# Editing a nanobody against a DUF2442 protein

The target is a DUF2442 domain-containing protein from Sphingomonas: MLALEIIGEHEIYVWHVDGVAGRVKFEDGFFHGVFAHLKDSALFDEVDVVCGAVAWPGELDIAPDAMHDELAAHGEWILN

The starting nanobody, numbered sequentially along its chain, is: QVQLQESGGGLVQAGGSLRLSCAASGIIHSIQSLAWYRQTPGKQRERIAIIFANGETVYVDSVKGRFTISRDDAKNTMYLQMNSLIPEDTAVYYCNLLLFANYEFTYFWGRGTQVTVSS

Computed backbone of the complex, before any changes:
């Protein structure tokens, strides 16, 4: 179970049920392939929690264990 | 069950200052974030300031440098200090709390307090 808030352009704050939480910033290098259209902030801001993962319409998601582990290890995650 | 009550709204002249308070009551454990939103008629409610459990704050650009969110954990109260007010700040201001309990994240909302800034 996750919660998230959009806190800036291409930036979210995520909370996990075990208390792991932090900022996740999506930089330009992330927006390629199936994620390329999310560079448009209007589309990026459709992000939500779906089945315990950060996800967008079109069955696009970020692996939840990767997000958890990065936040647990570093307190933030910058995807590029 | 958690209840939020805003206070401190009212009429103020442009250039003036106002401090809003949000008192939280009920069983309150594991607060994840506290936030202020505002809404003008015909527009969607906008989050203008948030403070996280670790003390980090985020503001929208239109209020940065003028508004300061803070919290007093001993009193279960959140504040919004609003300085250099302009008529565009006229809105109903709502406090918001994200709570984690019973393996669930739940948002709670206050009823709102009117702020009116006259020119």
């Amino acid at each position: 179970m996750l919660a998230l808030e959009i806190i800036g352009e291409h930036e979210i704050y995520v909370w996990h049920v075990d208390g792991v939480a932090g900022r996740v910033k999506f930089e330009d290098g992330f927006f390629h392939g199936v994620f390329a259209h999310l560079k448009d902030s209007a589309l990026f801001d459709e992000v939500d929690v779906v089945c315990g993962a950060v996800a967008w319409p079109g069955e696009l998601d970020i692996a939840p264990d990767a997000m958890h582990d990065e936040l647990a290890a570093h307190g933030e995650w910058i995807l590029n | 069950q958690v209840q939020l009550q805003e206070s401190g709204g009212g009429l103020v002249q442009a250039g003036g200052s106002l401090r809003l308070s949000c008192a939280a009551s009920g069983i309150i454990h594991s607060i994840q974030s506290l936030a202020w939103y505002r809404q003008t008629p015909g527009k969607q409610r906008e989050r203008i300031a948030i403070i996280f459990a670790n003390g980090e704050t985020v503001y929208v650009d239109s209020v940065k440098g003028r508004f300061t969110i803070s919290r007093d954990d001993a009193k279960n109260t959140m504040y919004l200090q609003m300085n250099s007010l302009i008529p565009e700040d006229t809105a109903v201001y709502y406090c918001n709390l994200l709570l984690f309990a019973n393996y669930e994240f739940t948002y709670f909302w206050g009823r709102g307090t009117q702020v009116t800034v006259s020119s």

All structures and binding effects here are computed, and however believable, none has been measured.

## F52P and Y103L

Binder F52 in CDR2 rests against target Y13 and W15, while Y103 in CDR3 grazes target M1 and V17. What happens with proline and leucine in their places?

The variant ranks far lower, and the parent sequence stays. No reliable pose emerges, perhaps because proline removes aromatic packing and constrains the backbone.

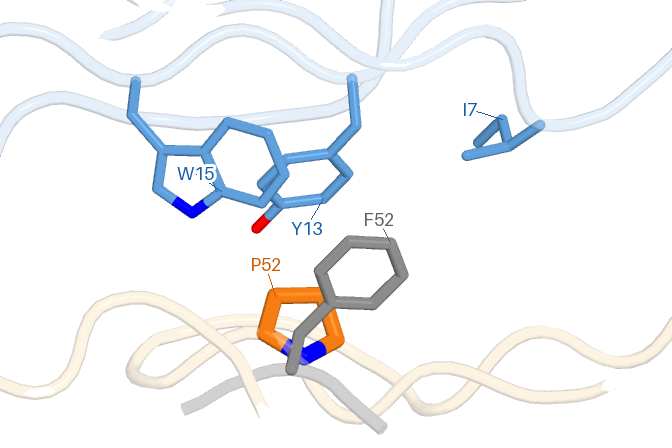
F52P near target I7, Y13 and W15, with the old side chain gray, the new one orange and target residues blue. The close-ups each come from a single predicted structure, whose polar contacts are dashed; the description keeps to bonds found in a majority of the models.

## Q32L and F100L

Binder Q32 in CDR1 touches target W15, and F100 in CDR3 touches target V17. How do two leucines fare?

Predicted affinity increases greatly, making this variant the parent sequence. Both contacts persist, and binder Y103 settles against target V17. Leucine may fit these nonpolar surfaces more comfortably, though neither edit is tested alone.

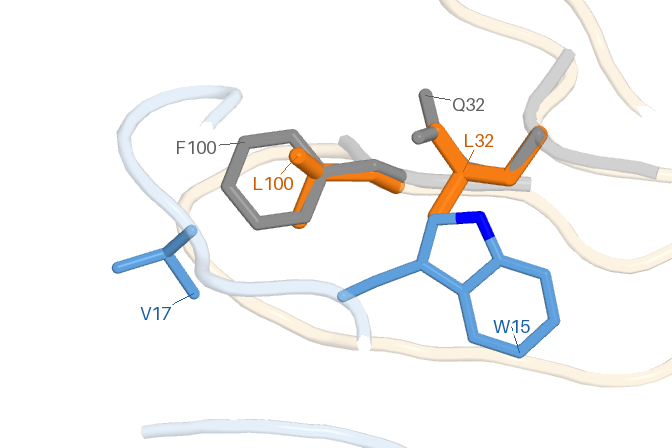
Q32L and F100L beside target W15 and V17.

## G55D and Y107R

Binder G55 in CDR2 has no stable contact, while Y107 in CDR3 hydrogen-bonds to target E5. What follows when both become charged?

The variant is inferior by the score and is dropped. R107 forms a salt bridge with target E5 and a hydrogen bond to the target's L4 backbone, binder I50 reaches E5, and D55 stays unengaged. These contacts do not explain the decline.

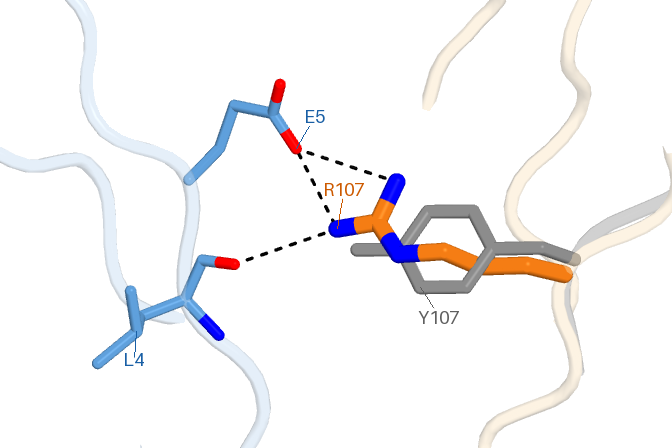
Y107R beside target L4 and E5.

## F52A and Y103W

Binder F52 covers target Y13 and W15, and Y103 lies against target V17. What does shrinking the first and enlarging the second do?

It is predicted to destabilize the complex severely, so neither edit is kept. The pose is uncertain, but alanine plausibly leaves a gap where the ring sat.

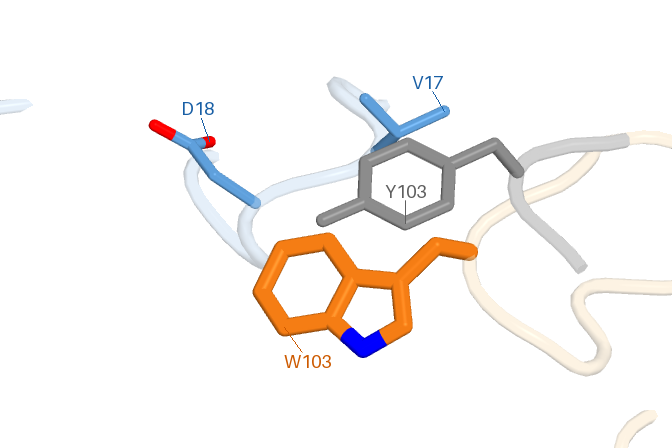
Y103W near target V17 and D18.

## F52H and Y107R

How do histidine and arginine compare with binder F52, against target Y13 and W15, and Y107, bonded to target E5?

Predicted affinity is much lower, with no dependable pose, and the parent sequence stands. Histidine may be too small and polar for this aromatic patch, although Y107R could contribute.

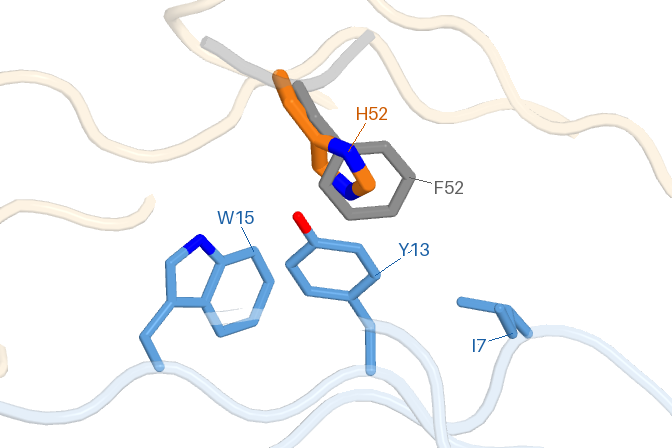
F52H near target I7, Y13 and W15.

## L100V and Y107R

Binder L100 contacts target V17, and Y107 bonds to target E5. What if valine and arginine take over?

This variant ranks lower and is set aside. V100 still meets target V17, R107 pairs with target E5, and binder I50 touches E5 too. Since binder framework residue R47 already forms a salt bridge there, another positive charge may not repay the loss of tyrosine.

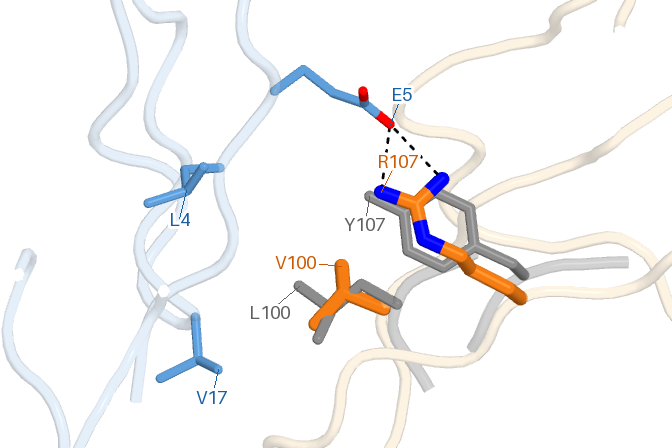
L100V and Y107R with target L4, E5 and V17.

## S33V and Y107N

Binder S33 in CDR1 sits against target W15, and Y107 reaches target E5. How does the complex respond to valine and asparagine?

Predicted affinity decreases sharply, leaving the parent sequence unchanged. V33 keeps its contact and binder F52 gains target I7, but N107 holds no lasting contact. Asparagine is probably too short to reach E5.

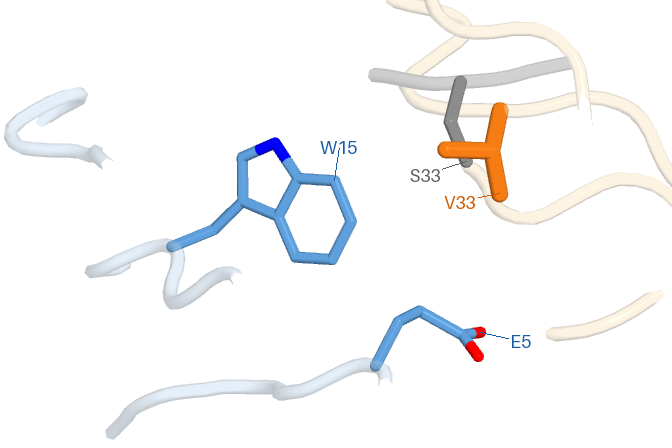
S33V beside target E5 and W15.

## L32F and Y103V

Binder L32 leans on target W15, and Y103 on target V17. What comes of adding a ring at the first site and removing one at the second?

The variant is far inferior by the score and is discarded. F32 still touches W15, while V103 only skims target M1 and V17. Crowding by phenylalanine is possible, but the contacts leave the cause unsettled.

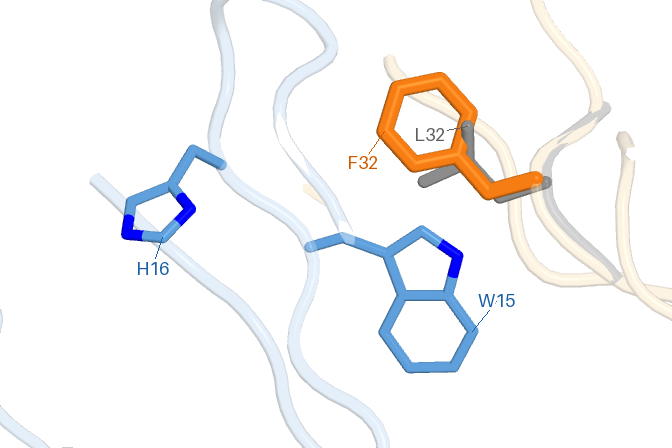
L32F beside target W15 and H16.

## F52I and L98F

Binder F52 spans target Y13 and W15, and L98 in CDR3 also meets W15. What is the effect of isoleucine at 52 and phenylalanine at 98?

Predicted affinity is lower, so the parent sequence remains. I52 keeps Y13 but loses W15, F98 touches target A3 and W15, and binder I50 meets target E5. A ring at 98 apparently cannot make up for the one lost at 52.

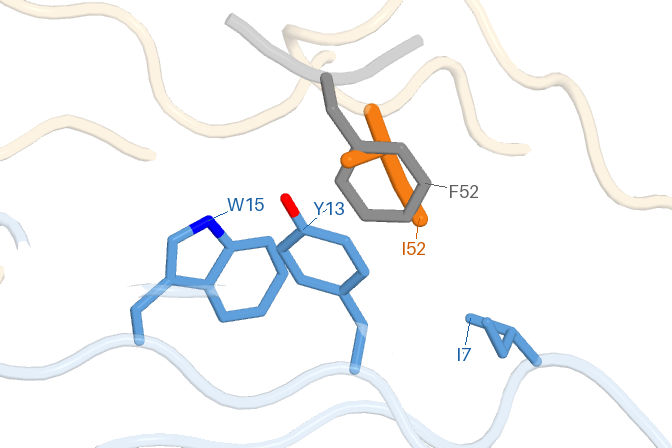
F52I with target I7, Y13 and W15.

## L32I and F105A

Binder L32 touches target W15, while F105 in CDR3 contacts target M1, L2, A3, W15, H16 and V17. How do isoleucine and alanine perform?

The variant ranks much lower and is not retained. No trustworthy pose is found, likely because a methyl group cannot fill the space of so widely engaged a ring.

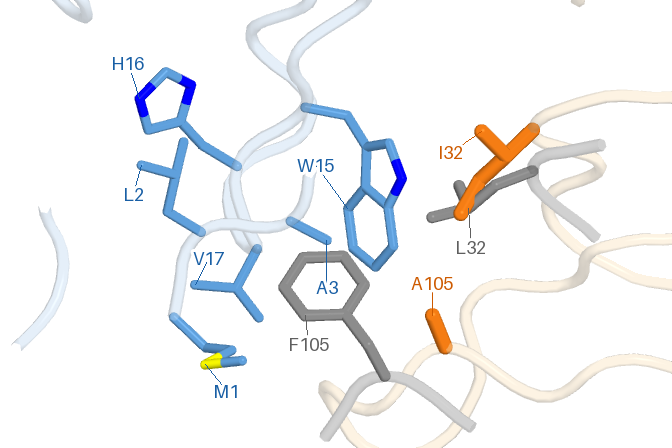
L32I and F105A near target M1, L2, A3, W15, H16 and V17.

## L98Y and F105A

Both binder L98 and F105 touch target W15, with F105 also covering the target's N-terminus, H16 and V17. What happens with tyrosine at 98 and alanine at 105?

Predicted affinity decreases steeply, and both edits are dropped. Y98 reaches target A3, E5 and W15, but A105 merely brushes A3. Binder L100 shifts from target V17 to L2, and Y103 also leaves V17. New contacts from binder F52 to target I7 and binder N54 to target Y13 evidently fail to compensate, suggesting that F105 anchors CDR3.

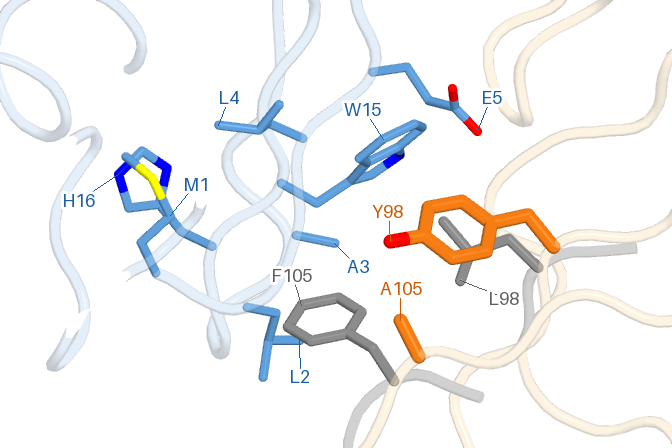
L98Y and F105A with target M1 through E5, W15 and H16.

## N54P and Y103D

Binder N54 in CDR2 grazes target Y13, and Y103 rests on target V17. Where do proline and aspartate leave the design?

Predicted affinity is higher, and this becomes the parent sequence. P54 makes no persistent contact and D103 hardly reaches V17, yet binder I50 gains target E5 and binder F52 adds target I7 and R23. Proline may favorably shape CDR2, though the two edits cannot be separated.

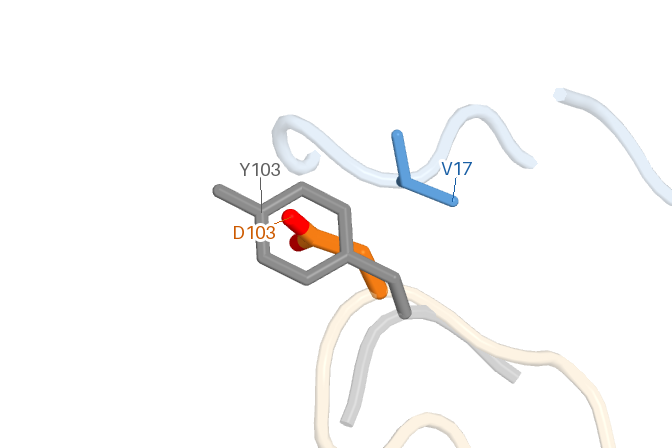
Y103D near target V17.

## L32Q and I50L

Binder L32 contacts target W15, and I50 in CDR2 contacts target E5. What results from restoring glutamine at 32 and placing leucine at 50?

The variant is superior by the score and replaces the parent sequence. Both contacts remain, while binder F105 loses target M1. The contacts offer no clear explanation, but position 32 evidently need not be hydrophobic.

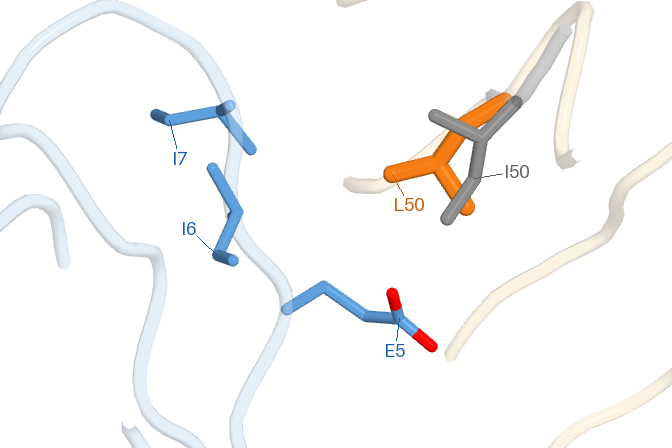
I50L beside target E5, I6 and I7.

## L50G and L98N

Binder L50 lies against target E5, and L98 against target W15. How do glycine and asparagine compare?

They are predicted to destabilize the complex strongly and are not carried forward. G50 loses touch with the target, and N98 only skims target A3 and W15. The loss of nonpolar packing at both sites is the likely cost.

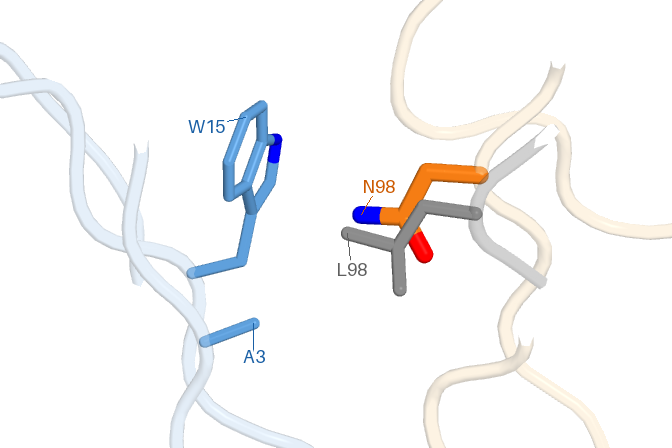
L98N near target A3 and W15.

## Q32E and L50I

Binder Q32 meets target W15, and L50 meets target E5. What do glutamate at 32 and a return to isoleucine at 50 bring?

The variant ranks far lower, so the parent sequence holds. E32 still touches W15, but I50 loses E5. Binder F52 loses target I7 and R23, and binder A53 loses target Y13, while binder E56 packs against R23. Because I50 was tolerated earlier, suspicion falls on placing a charge against the tryptophan ring.

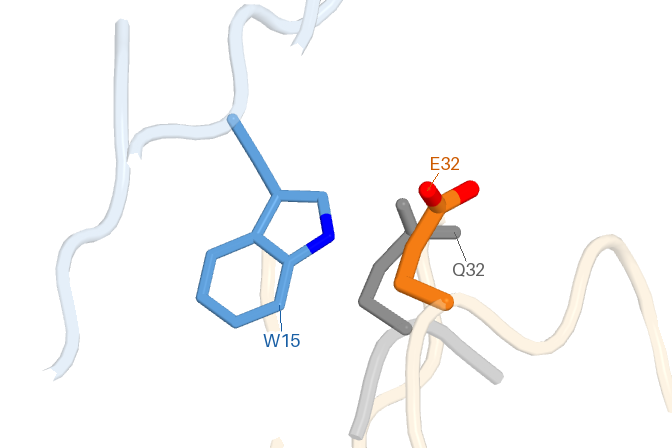
Q32E beside target W15.

## L50F and F52W

Binder L50 touches target E5, and F52 spans target I7, Y13, W15 and R23. What happens when both grow larger?

Predicted affinity is far lower, and the edits are rejected. F50 adds target I7, but W52 loses R23, binder A53 loses Y13, and binder V58 loses I7. The extra bulk may displace neighboring CDR2 residues.

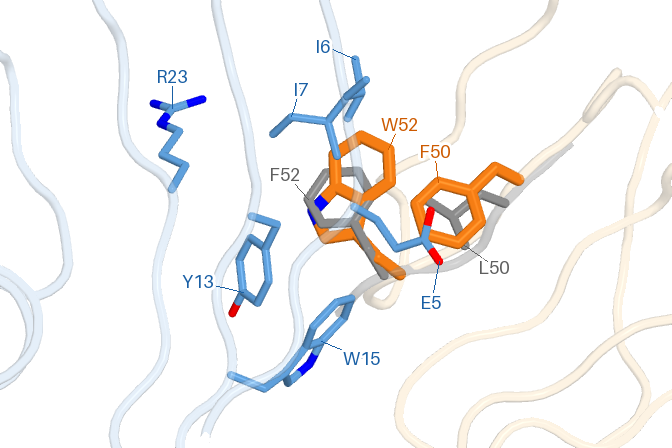
L50F and F52W with target E5, I6, I7, Y13, W15 and R23.

## What the target wants from a binder

The best design carries I50L, N54P, F100L and Y103D, and ranks far higher than the start, with a confidently predicted interface: QVQLQESGGGLVQAGGSLRLSCAASGIIHSIQSLAWYRQTPGKQRERIALIFAPGETVYVDSVKGRFTISRDDAKNTMYLQMNSLIPEDTAVYYCNLLLLANDEFTYFWGRGTQVTVSS

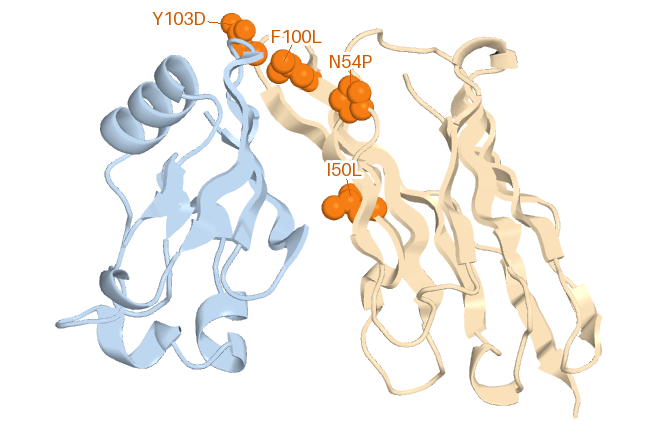
The final complex, with the target pale blue, the binder pale orange and side chains that differ from the start as orange spheres.

The predictions favor surrounding target W15 with binder Q32, S33, F52, L98 and F105. The two phenylalanines appear central: F52 also covers target I7, Y13 and R23, and F105 covers target L2, A3, H16 and V17. Every variant replacing either ranks lower, though always alongside another edit.

Medium-sized nonpolar side chains suit the surrounding sites, with leucines at binder positions 50, 98 and 100, and V58 against target I7. Binder R47 forms a salt bridge with target E5 and bonds to the target's I6 backbone, and binder E56 pairs with target R23, though neither is varied. Tyrosine is favored at 107 for its hydrogen bond to E5. Proline at 54 and aspartate at 103 work together with little direct contact.

The predictions argue against shrinking either phenylalanine, crowding positions 50 and 52, placing glutamate or a bulky ring at 32, and trading Y107 for arginine or asparagine.